# Mutational analysis of a minibinder against a Hahella anti-sigma factor antagonist

The target was an anti-sigma factor antagonist from an unclassified Hahella, possibly a single domain of it: MNITEYSCNDYLVIALDGTFDANAVQHCREQLEESALNHVGGVAFDLSDVSFMDSSGIGALVFIYKQLHANRRQMALVGLQGQPQRLATLLRIDRTILSFDTMKSFIALQQPVQEQRA

The starting design was a 70-residue minibinder: SIYRKAVEKLSKEELIELIDKLVAEQWAIIDIQGQHFYNGASPKAPKKTHDRFNAVLARLEIVREVLAEL

Predicted starting complex, target first:
């Protein structure tokens, strides 16, 4: 699994690519925890390239969400599809954590109430 | 399956209530897995927590399928 991080407005975007399972969590735990806790704004996980999640992957996301929520910081999930989307829907994670179908829709929500600039 | 046949006997209201209970159980298991993430525990330990998650997930899928057929 590969991790890419970049800024988008006030959000730190963490893009995950591959399988987000127990082994992936073990390899990236310290990076994910430090990135999420050291950013002052919100955190968005771009999951559009994640093909599979298990209980460990979900556990990591929920733990980070709870840490951010306790500090009144926002977290978003972006681009859920396939098995990860079915899992999120079944568990009502998409009702608890703010979710967007695409990075475009996530970025569009952050723009002012005026119409979006093309 | 025996579980599906039992679930098919439930009313719509009972199915919704069962879904709520199964989702709550899944969130409890997710919290256990989050503690493993925080404490740096082995990702594959304990195996029974992973097995519980998958068993509850399978039941939740059946209950949602039955509800959708109503």
């Amino acid at each position: 699994m590969n991790i890419t991080e970049y800024s988008c407005n006030d959000y730190l975007v963490i893009a995950l690519d591959g399988t987000f399972d127990a082994n992936a969590v073990q390899h990236c735990r310290e990076q994910l925890e430090e990135s999420a806790l050291n950013h002052v704004g919100g955190v968005a996980f771009d999951l559009s390239d994640v093909s599979f999640m298990d209980s460990s992957g979900i556990g990591a996301l929920v733990f980070i969400y709870k840490q951010l929520h306790a500090n009144r910081r926002q977290m978003a999930l972006v681009g859920l599809q396939g098995q990860p989307q079915r899992l999120a829907t079944l568990l009502r994670i998409d009702r608890t954590i703010l979710s967007f179908d695409t990075m475009k829709s996530f970025i569009a929500l952050q723009q002012p109430v005026q119409e979006q600039r093309a | 399956s025996i579980y599906r046949k039992a679930v098919e006997k439930l009313s719509k209201e009972e199915l919704i209530e069962l879904i709520d209970k199964l989702v709550a159980e899944q969130w409890a298991i997710i919290d256990i897995q989050g503690q493993h993430f925080y404490n740096g525990a082995s990702p594959k330990a304990p195996k029974k927590t992973h097995d519980r998650f998958n068993a509850v997930l399978a039941r939740l899928e059946i209950v949602r399928e039955v509800l959708a057929e109503l």

The binder's second and third helices faced a mostly helical site. Its hydrophobic residues included Val62, Phe63, Leu87, Leu90 and Leu91, and its polar ones Arg29, Glu33, Ser55, Lys66 and Arg92. All structures and binding outcomes described here were computed, and none came from an assay. Mutations were made in the binder, and each variant was compared with the working design, the best up to that point.

## 1. p.Ile30Leu and p.Lys44Met

Ile30 lay against the target's Ile58 and Val62, while Lys44 grazed its Asn23. Predicted affinity was essentially unchanged, and neither mutation was kept. Leu30 met the target's Ser55, Ile58 and Gly59, apparently an even exchange of packing, and Met44 made no lasting contact.

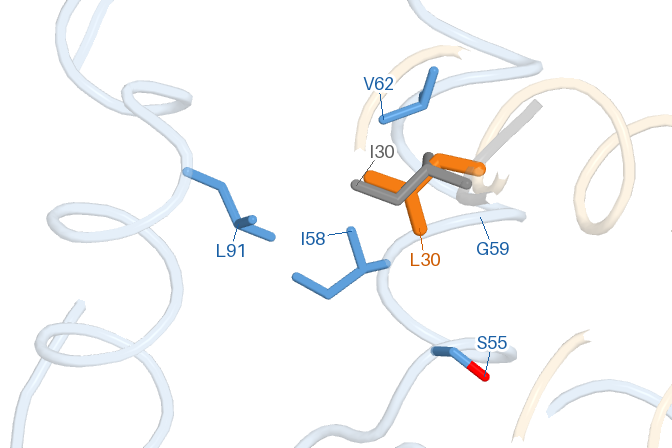
Position 30 in p.Ile30Leu (old side chain gray, new orange), with the target's Ser55, Ile58, Gly59, Val62 and Leu91 in blue. Throughout, dashed lines are the polar contacts of just the one model drawn; the discussion ignores those that don't recur across predictions.

## 2. p.Ala28Pro

Ala28, in the second helix, had no stable contact with the target. Predicted affinity increased, and Pro28 entered the working design. The proline made no contact either, but the binder's Phe37 now reached the target's Leu32. Proline can bend a helix, so the effect may have been indirect.

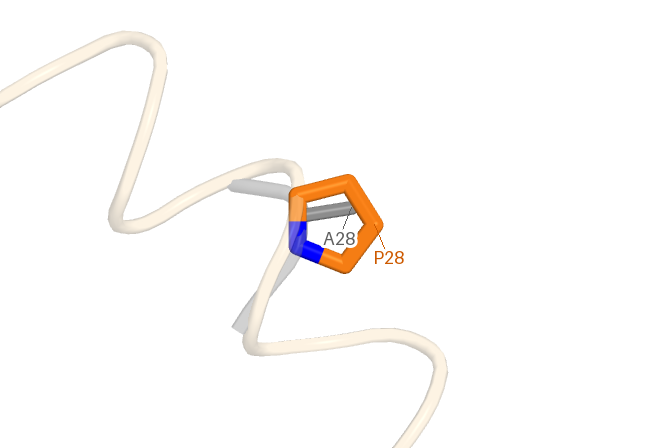
The p.Ala28Pro site, with no target residue near enough to draw.

## 3. p.Tyr38His and p.Lys44Ala

Tyr38 rested on the target's Phe63, whereas Lys44 had no persistent partner. The pair increased predicted affinity and was carried forward. His38 preserved the Phe63 contact and hydrogen-bonded to the target's Glu33 and, through the backbone, Arg29. A polar ring plausibly suited this mixed surface, although Ala44, which made no contact, could also have contributed.

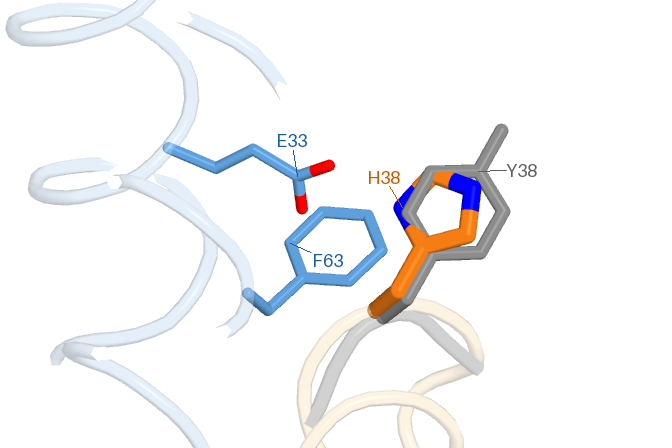
The p.Tyr38His mutation beside the target's Glu33 and Phe63.

## 4. p.His36Asn

His36, late in the second helix, did not engage the target. Predicted affinity held level, and the histidine stayed. Asn36 likewise found no partner, consistent with a position outside the interface.

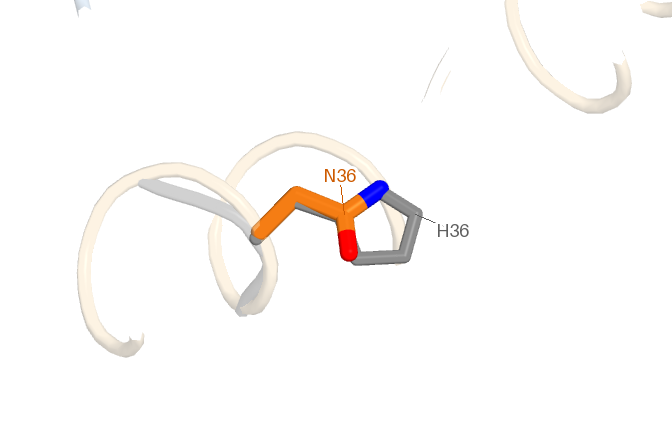
The p.His36Asn site, with no target residue within drawing range.

## 5. p.Gly34Ala and p.His38Asp

Gly34 skimmed the target's Gly59 and Phe63, and His38 bound its Arg29, Glu33 and Phe63. A large decrease in predicted affinity followed, and both mutations were discarded. Asp38 lost the hydrogen bonds and placed a negative charge near the target's Glu33, while Ala34 pressed on Gly59 and Phe63. Repulsion, crowding or both could have been responsible.

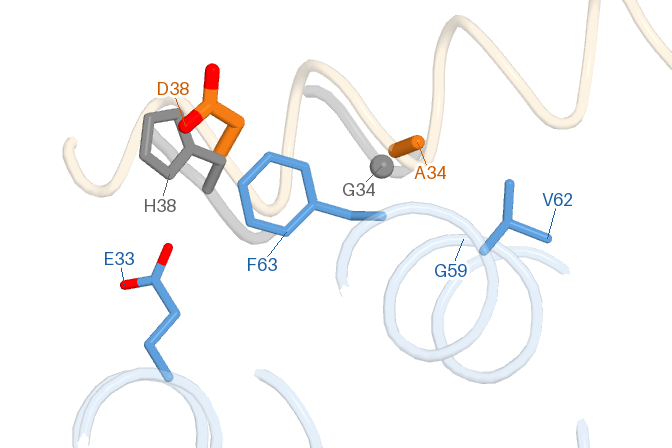
The p.His38Asp and p.Gly34Ala mutations near the target's Glu33, Gly59, Val62 and Phe63.

## 6. p.Asp31Asn and p.Gln33Asp

Asp31 formed a salt bridge with the target's Lys66, and Gln33 hydrogen-bonded to its Ser55 and Ser56. Predicted affinity decreased sharply, so the pair was rejected. Asn31 only brushed Val62 and Lys66, and the shorter Asp33 retained Ser55 alone. Bringing a carboxylate into the interface may have been costly, but the two mutations were not separated.

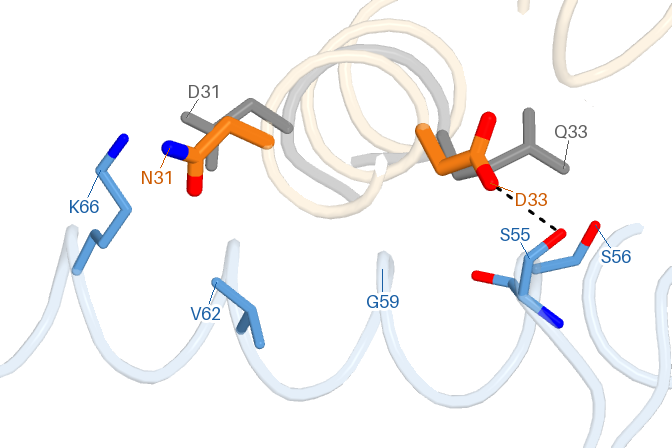
The p.Gln33Asp and p.Asp31Asn mutations with the target's Ser55, Ser56, Gly59, Val62 and Lys66.

## 7. p.Phe37Trp and p.Leu57Asp

Phe37 nestled among the target's Val25, Arg29, Leu32, Glu33, Ala60, Phe63 and Ile64, and Leu57 covered its Leu87. This variant decreased predicted affinity and was dropped. Trp37 kept the pocket contacts and added a hydrogen bond to the Val25 backbone. Asp57 left Leu87, and the binder's Leu60 lost the target's Leu90. A charge facing these leucines seemed the likelier cause, though tryptophan was not tested alone.

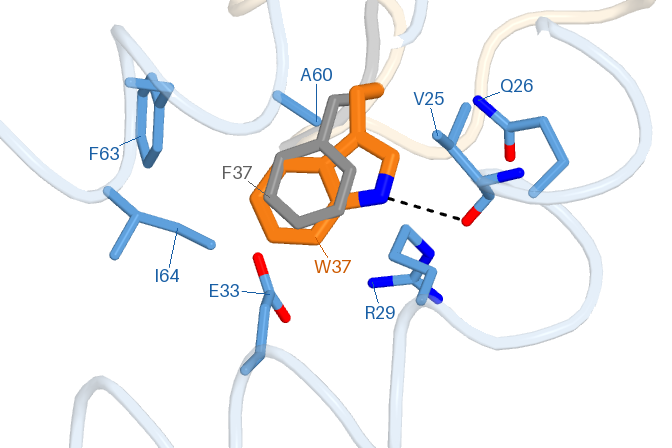
The p.Phe37Trp mutation among the target's Val25, Arg29, Glu33, Ala60, Phe63 and Ile64.

## 8. p.Pro46Val and p.His50Gln

In the third helix, Pro46 grazed the target's Ser56, while His50 lay on its Asp54 and hydrogen-bonded to Ser55. Predicted affinity increased, and both mutations joined the working design. Gln50 kept those contacts and also bonded to the Ser55 backbone. Val46 lightly touched the target's Ala22 and Ser56, and replacing proline may have relaxed the helix. This variant could not apportion the gain.

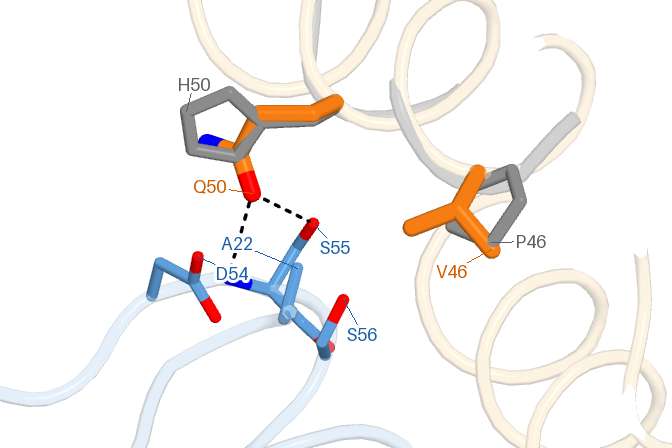
The p.His50Gln and p.Pro46Val mutations facing the target's Ala22, Asp54, Ser55 and Ser56.

## 9. p.Asp31His

Asp31 was still paired with the target's Lys66. No appreciable change in predicted affinity resulted, and aspartate was retained. His31 hydrogen-bonded to Lys66, suggesting that a negative charge was dispensable here.

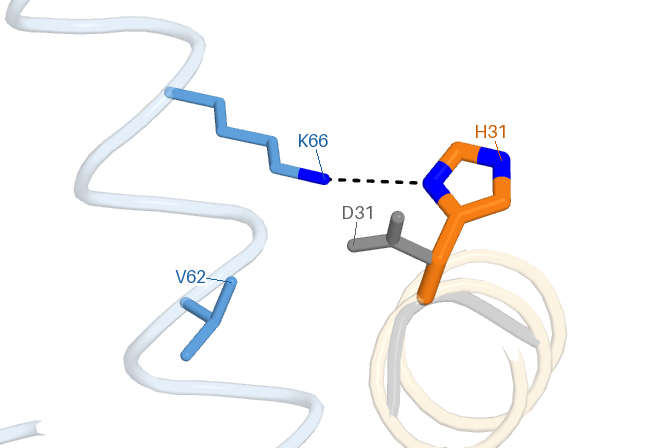
The p.Asp31His mutation beside the target's Val62 and Lys66.

## 10. p.Asp20Ser and p.Val46Ala

Asp20 made a salt bridge with the target's Arg92, and Val46 brushed its Ala22 and Ser56. Together the mutations decreased predicted affinity, and neither was adopted. Ser20 offered Arg92 only a hydrogen bond, and Ala46 fell out of contact. Either the lost charge pairing or the smaller side chain at 46 might have mattered.

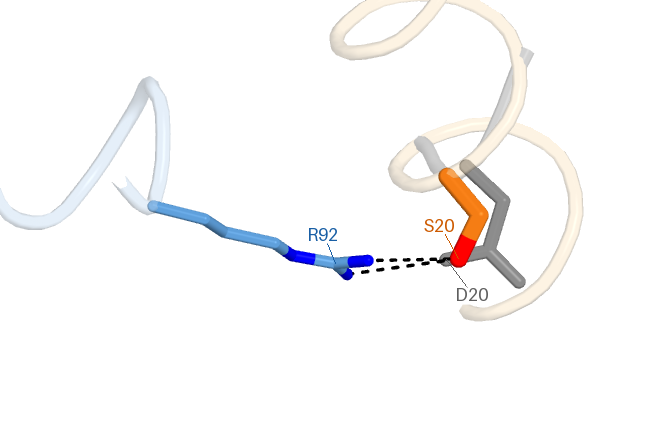
The p.Asp20Ser mutation opposite the target's Arg92.

## 11. p.Gln50Met

Gln50 lay on the target's Asp54 and bonded to the side chain and backbone of its Ser55. Predicted affinity remained comparable, leaving glutamine in place. Met50 kept only the Asp54 packing, implying that the hydrogen bonds contributed little net benefit.

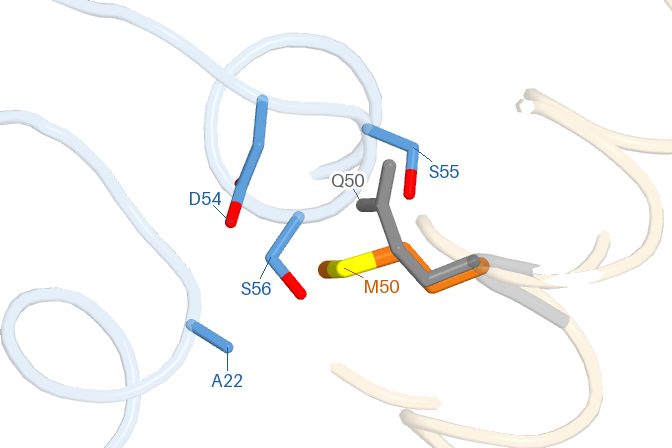
The p.Gln50Met mutation near the target's Ala22, Asp54, Ser55 and Ser56.

## 12. p.Gly40Met

Gly40, in the loop after the second helix, made glancing contact with the target's Arg29. The mutation was neutral for predicted affinity and was not retained. Met40 lay against Arg29, but the binder's His38 lost its backbone bond to that residue and its Phe37 lost the target's Leu32. Gains and losses perhaps cancelled.

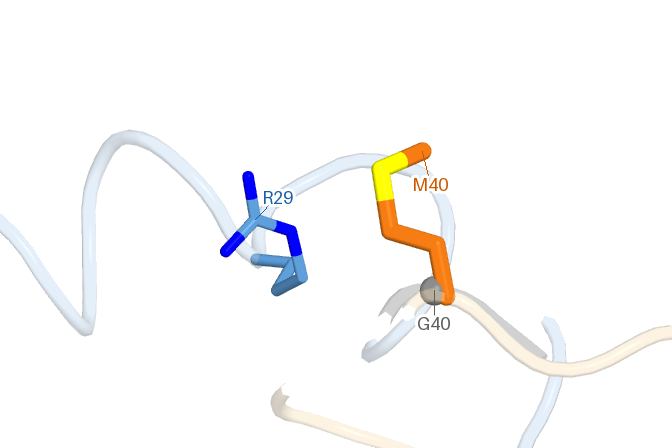
The p.Gly40Met mutation alongside the target's Arg29.

## 13. p.Gly34Tyr and p.Phe53Thr

Gly34 sat close to the target's Gly59, Ala60 and Phe63, while Phe53 covered its Ser55, Leu87 and Leu91. Predicted affinity decreased steeply, and the variant was set aside. Tyr34 packed widely and hydrogen-bonded to the target's Glu33, but the binder's Phe37 shifted its contacts, and Thr53 lost both leucines. Crowding at 34 would also fit the alanine variant, although lost hydrophobic cover at 53 was equally plausible.

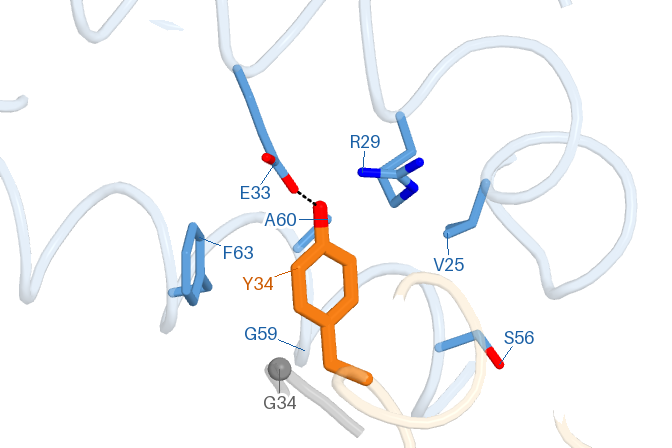
The p.Gly34Tyr mutation among the target's Val25, Arg29, Glu33, Gly59, Ala60 and Phe63.

## 14. p.Ile19Asn and p.Arg64Leu

Ile19 skirted the target's Arg92, and Arg64 rested on its Leu90. Predicted affinity stayed about the same, so the working design stood. Asn19 and Leu64 reproduced these contacts, suggesting that leucine could substitute for the aliphatic stem of arginine.

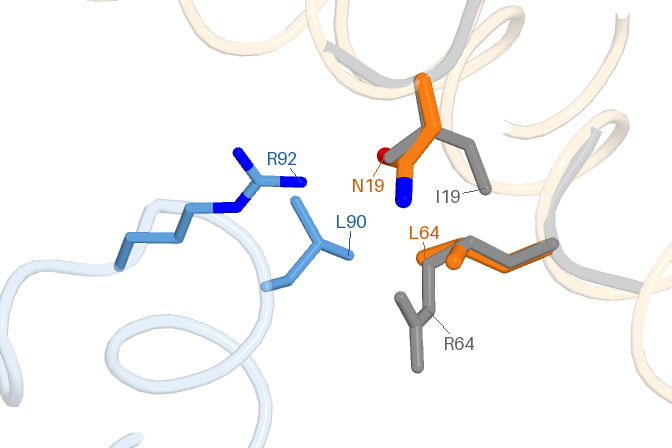
The p.Arg64Leu and p.Ile19Asn mutations near the target's Leu90 and Arg92.

## 15. p.Gln50His

This reversion replaced the glutamine that contacted the target's Asp54 and Ser55. It left predicted affinity much as before and was not adopted. His50 kept both partners but lacked the bond to the Ser55 backbone. The result suggested that the gain in variant 8 owed more to Val46 than to Gln50.

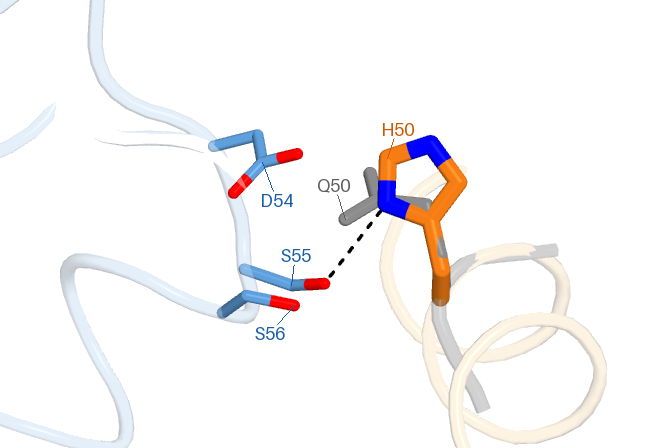
The p.Gln50His mutation beside the target's Asp54, Ser55 and Ser56.

## 16. p.Val23Phe and p.Asp31Asn

Val23 touched the target's Leu91 and Arg92, and Asp31 paired with its Lys66. Predicted affinity decreased, and both mutations were rejected. Phe23 kept the same partners and Asn31 hydrogen-bonded to Lys66, but the binder's Trp27 lost its bond to the Leu91 backbone. Since histidine had been tolerated at 31, the bulk of Phe23 was a reasonable but unproven cause.

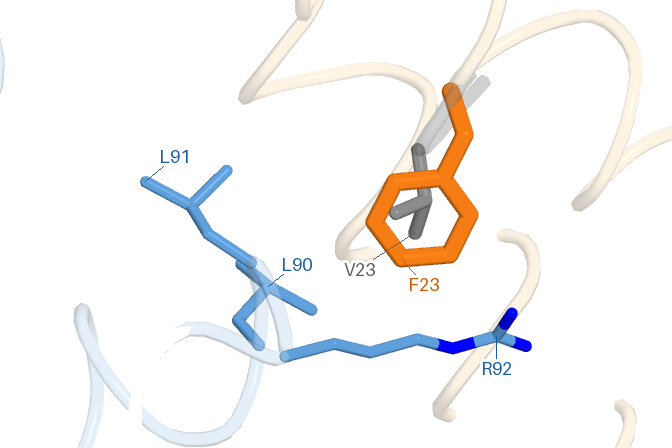
The p.Val23Phe mutation against the target's Leu90, Leu91 and Arg92.

## The resulting design and the target's preferences

The best design was variant 8, which combined p.Ala28Pro, p.Tyr38His, p.Lys44Ala, p.Pro46Val and p.His50Gln: SIYRKAVEKLSKEELIELIDKLVAEQWPIIDIQGQHFHNGASPAAVKKTQDRFNAVLARLEIVREVLAEL

Its interface was modelled with confidence, and its predicted affinity was far higher than that of the starting design.

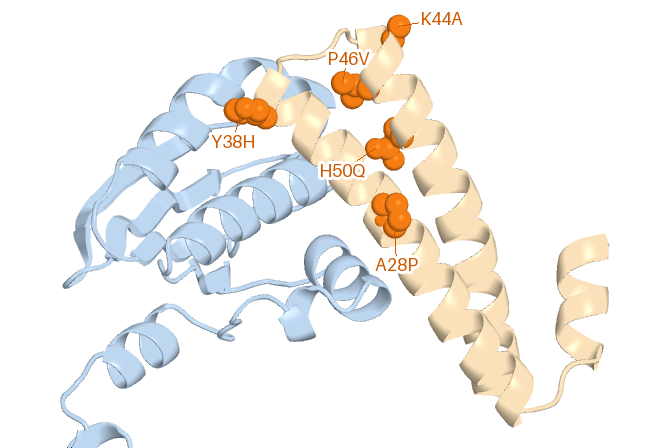
The final complex, with the target pale blue, the binder pale orange and the mutated side chains as orange spheres.

The predictions favored a hydrophobic interface with polar edges. The binder's aromatic Phe37 filled the pocket beside the target's Phe63, and its Trp27 and Ile30 covered the target's Val62. Binder residues Val23, Phe53, Leu57 and Leu60 lined the patch formed by the target's Leu87, Leu90 and Leu91. At the edges, the favored binder residues were Asp20 opposite Arg92, Gln33 near Ser55, and His38 between Glu33 and Phe63. Pro28 and probably Val46 helped with little direct contact, while binder positions 31, 36 and 50 tolerated some change.

With the caveat that each came from paired mutations, the features the predictions disfavored in the binder were anything larger than glycine at 34, a bulky ring at 23, aspartate at 33, 38 or 57, a small polar residue at 53, and loss of the negative charge at 20.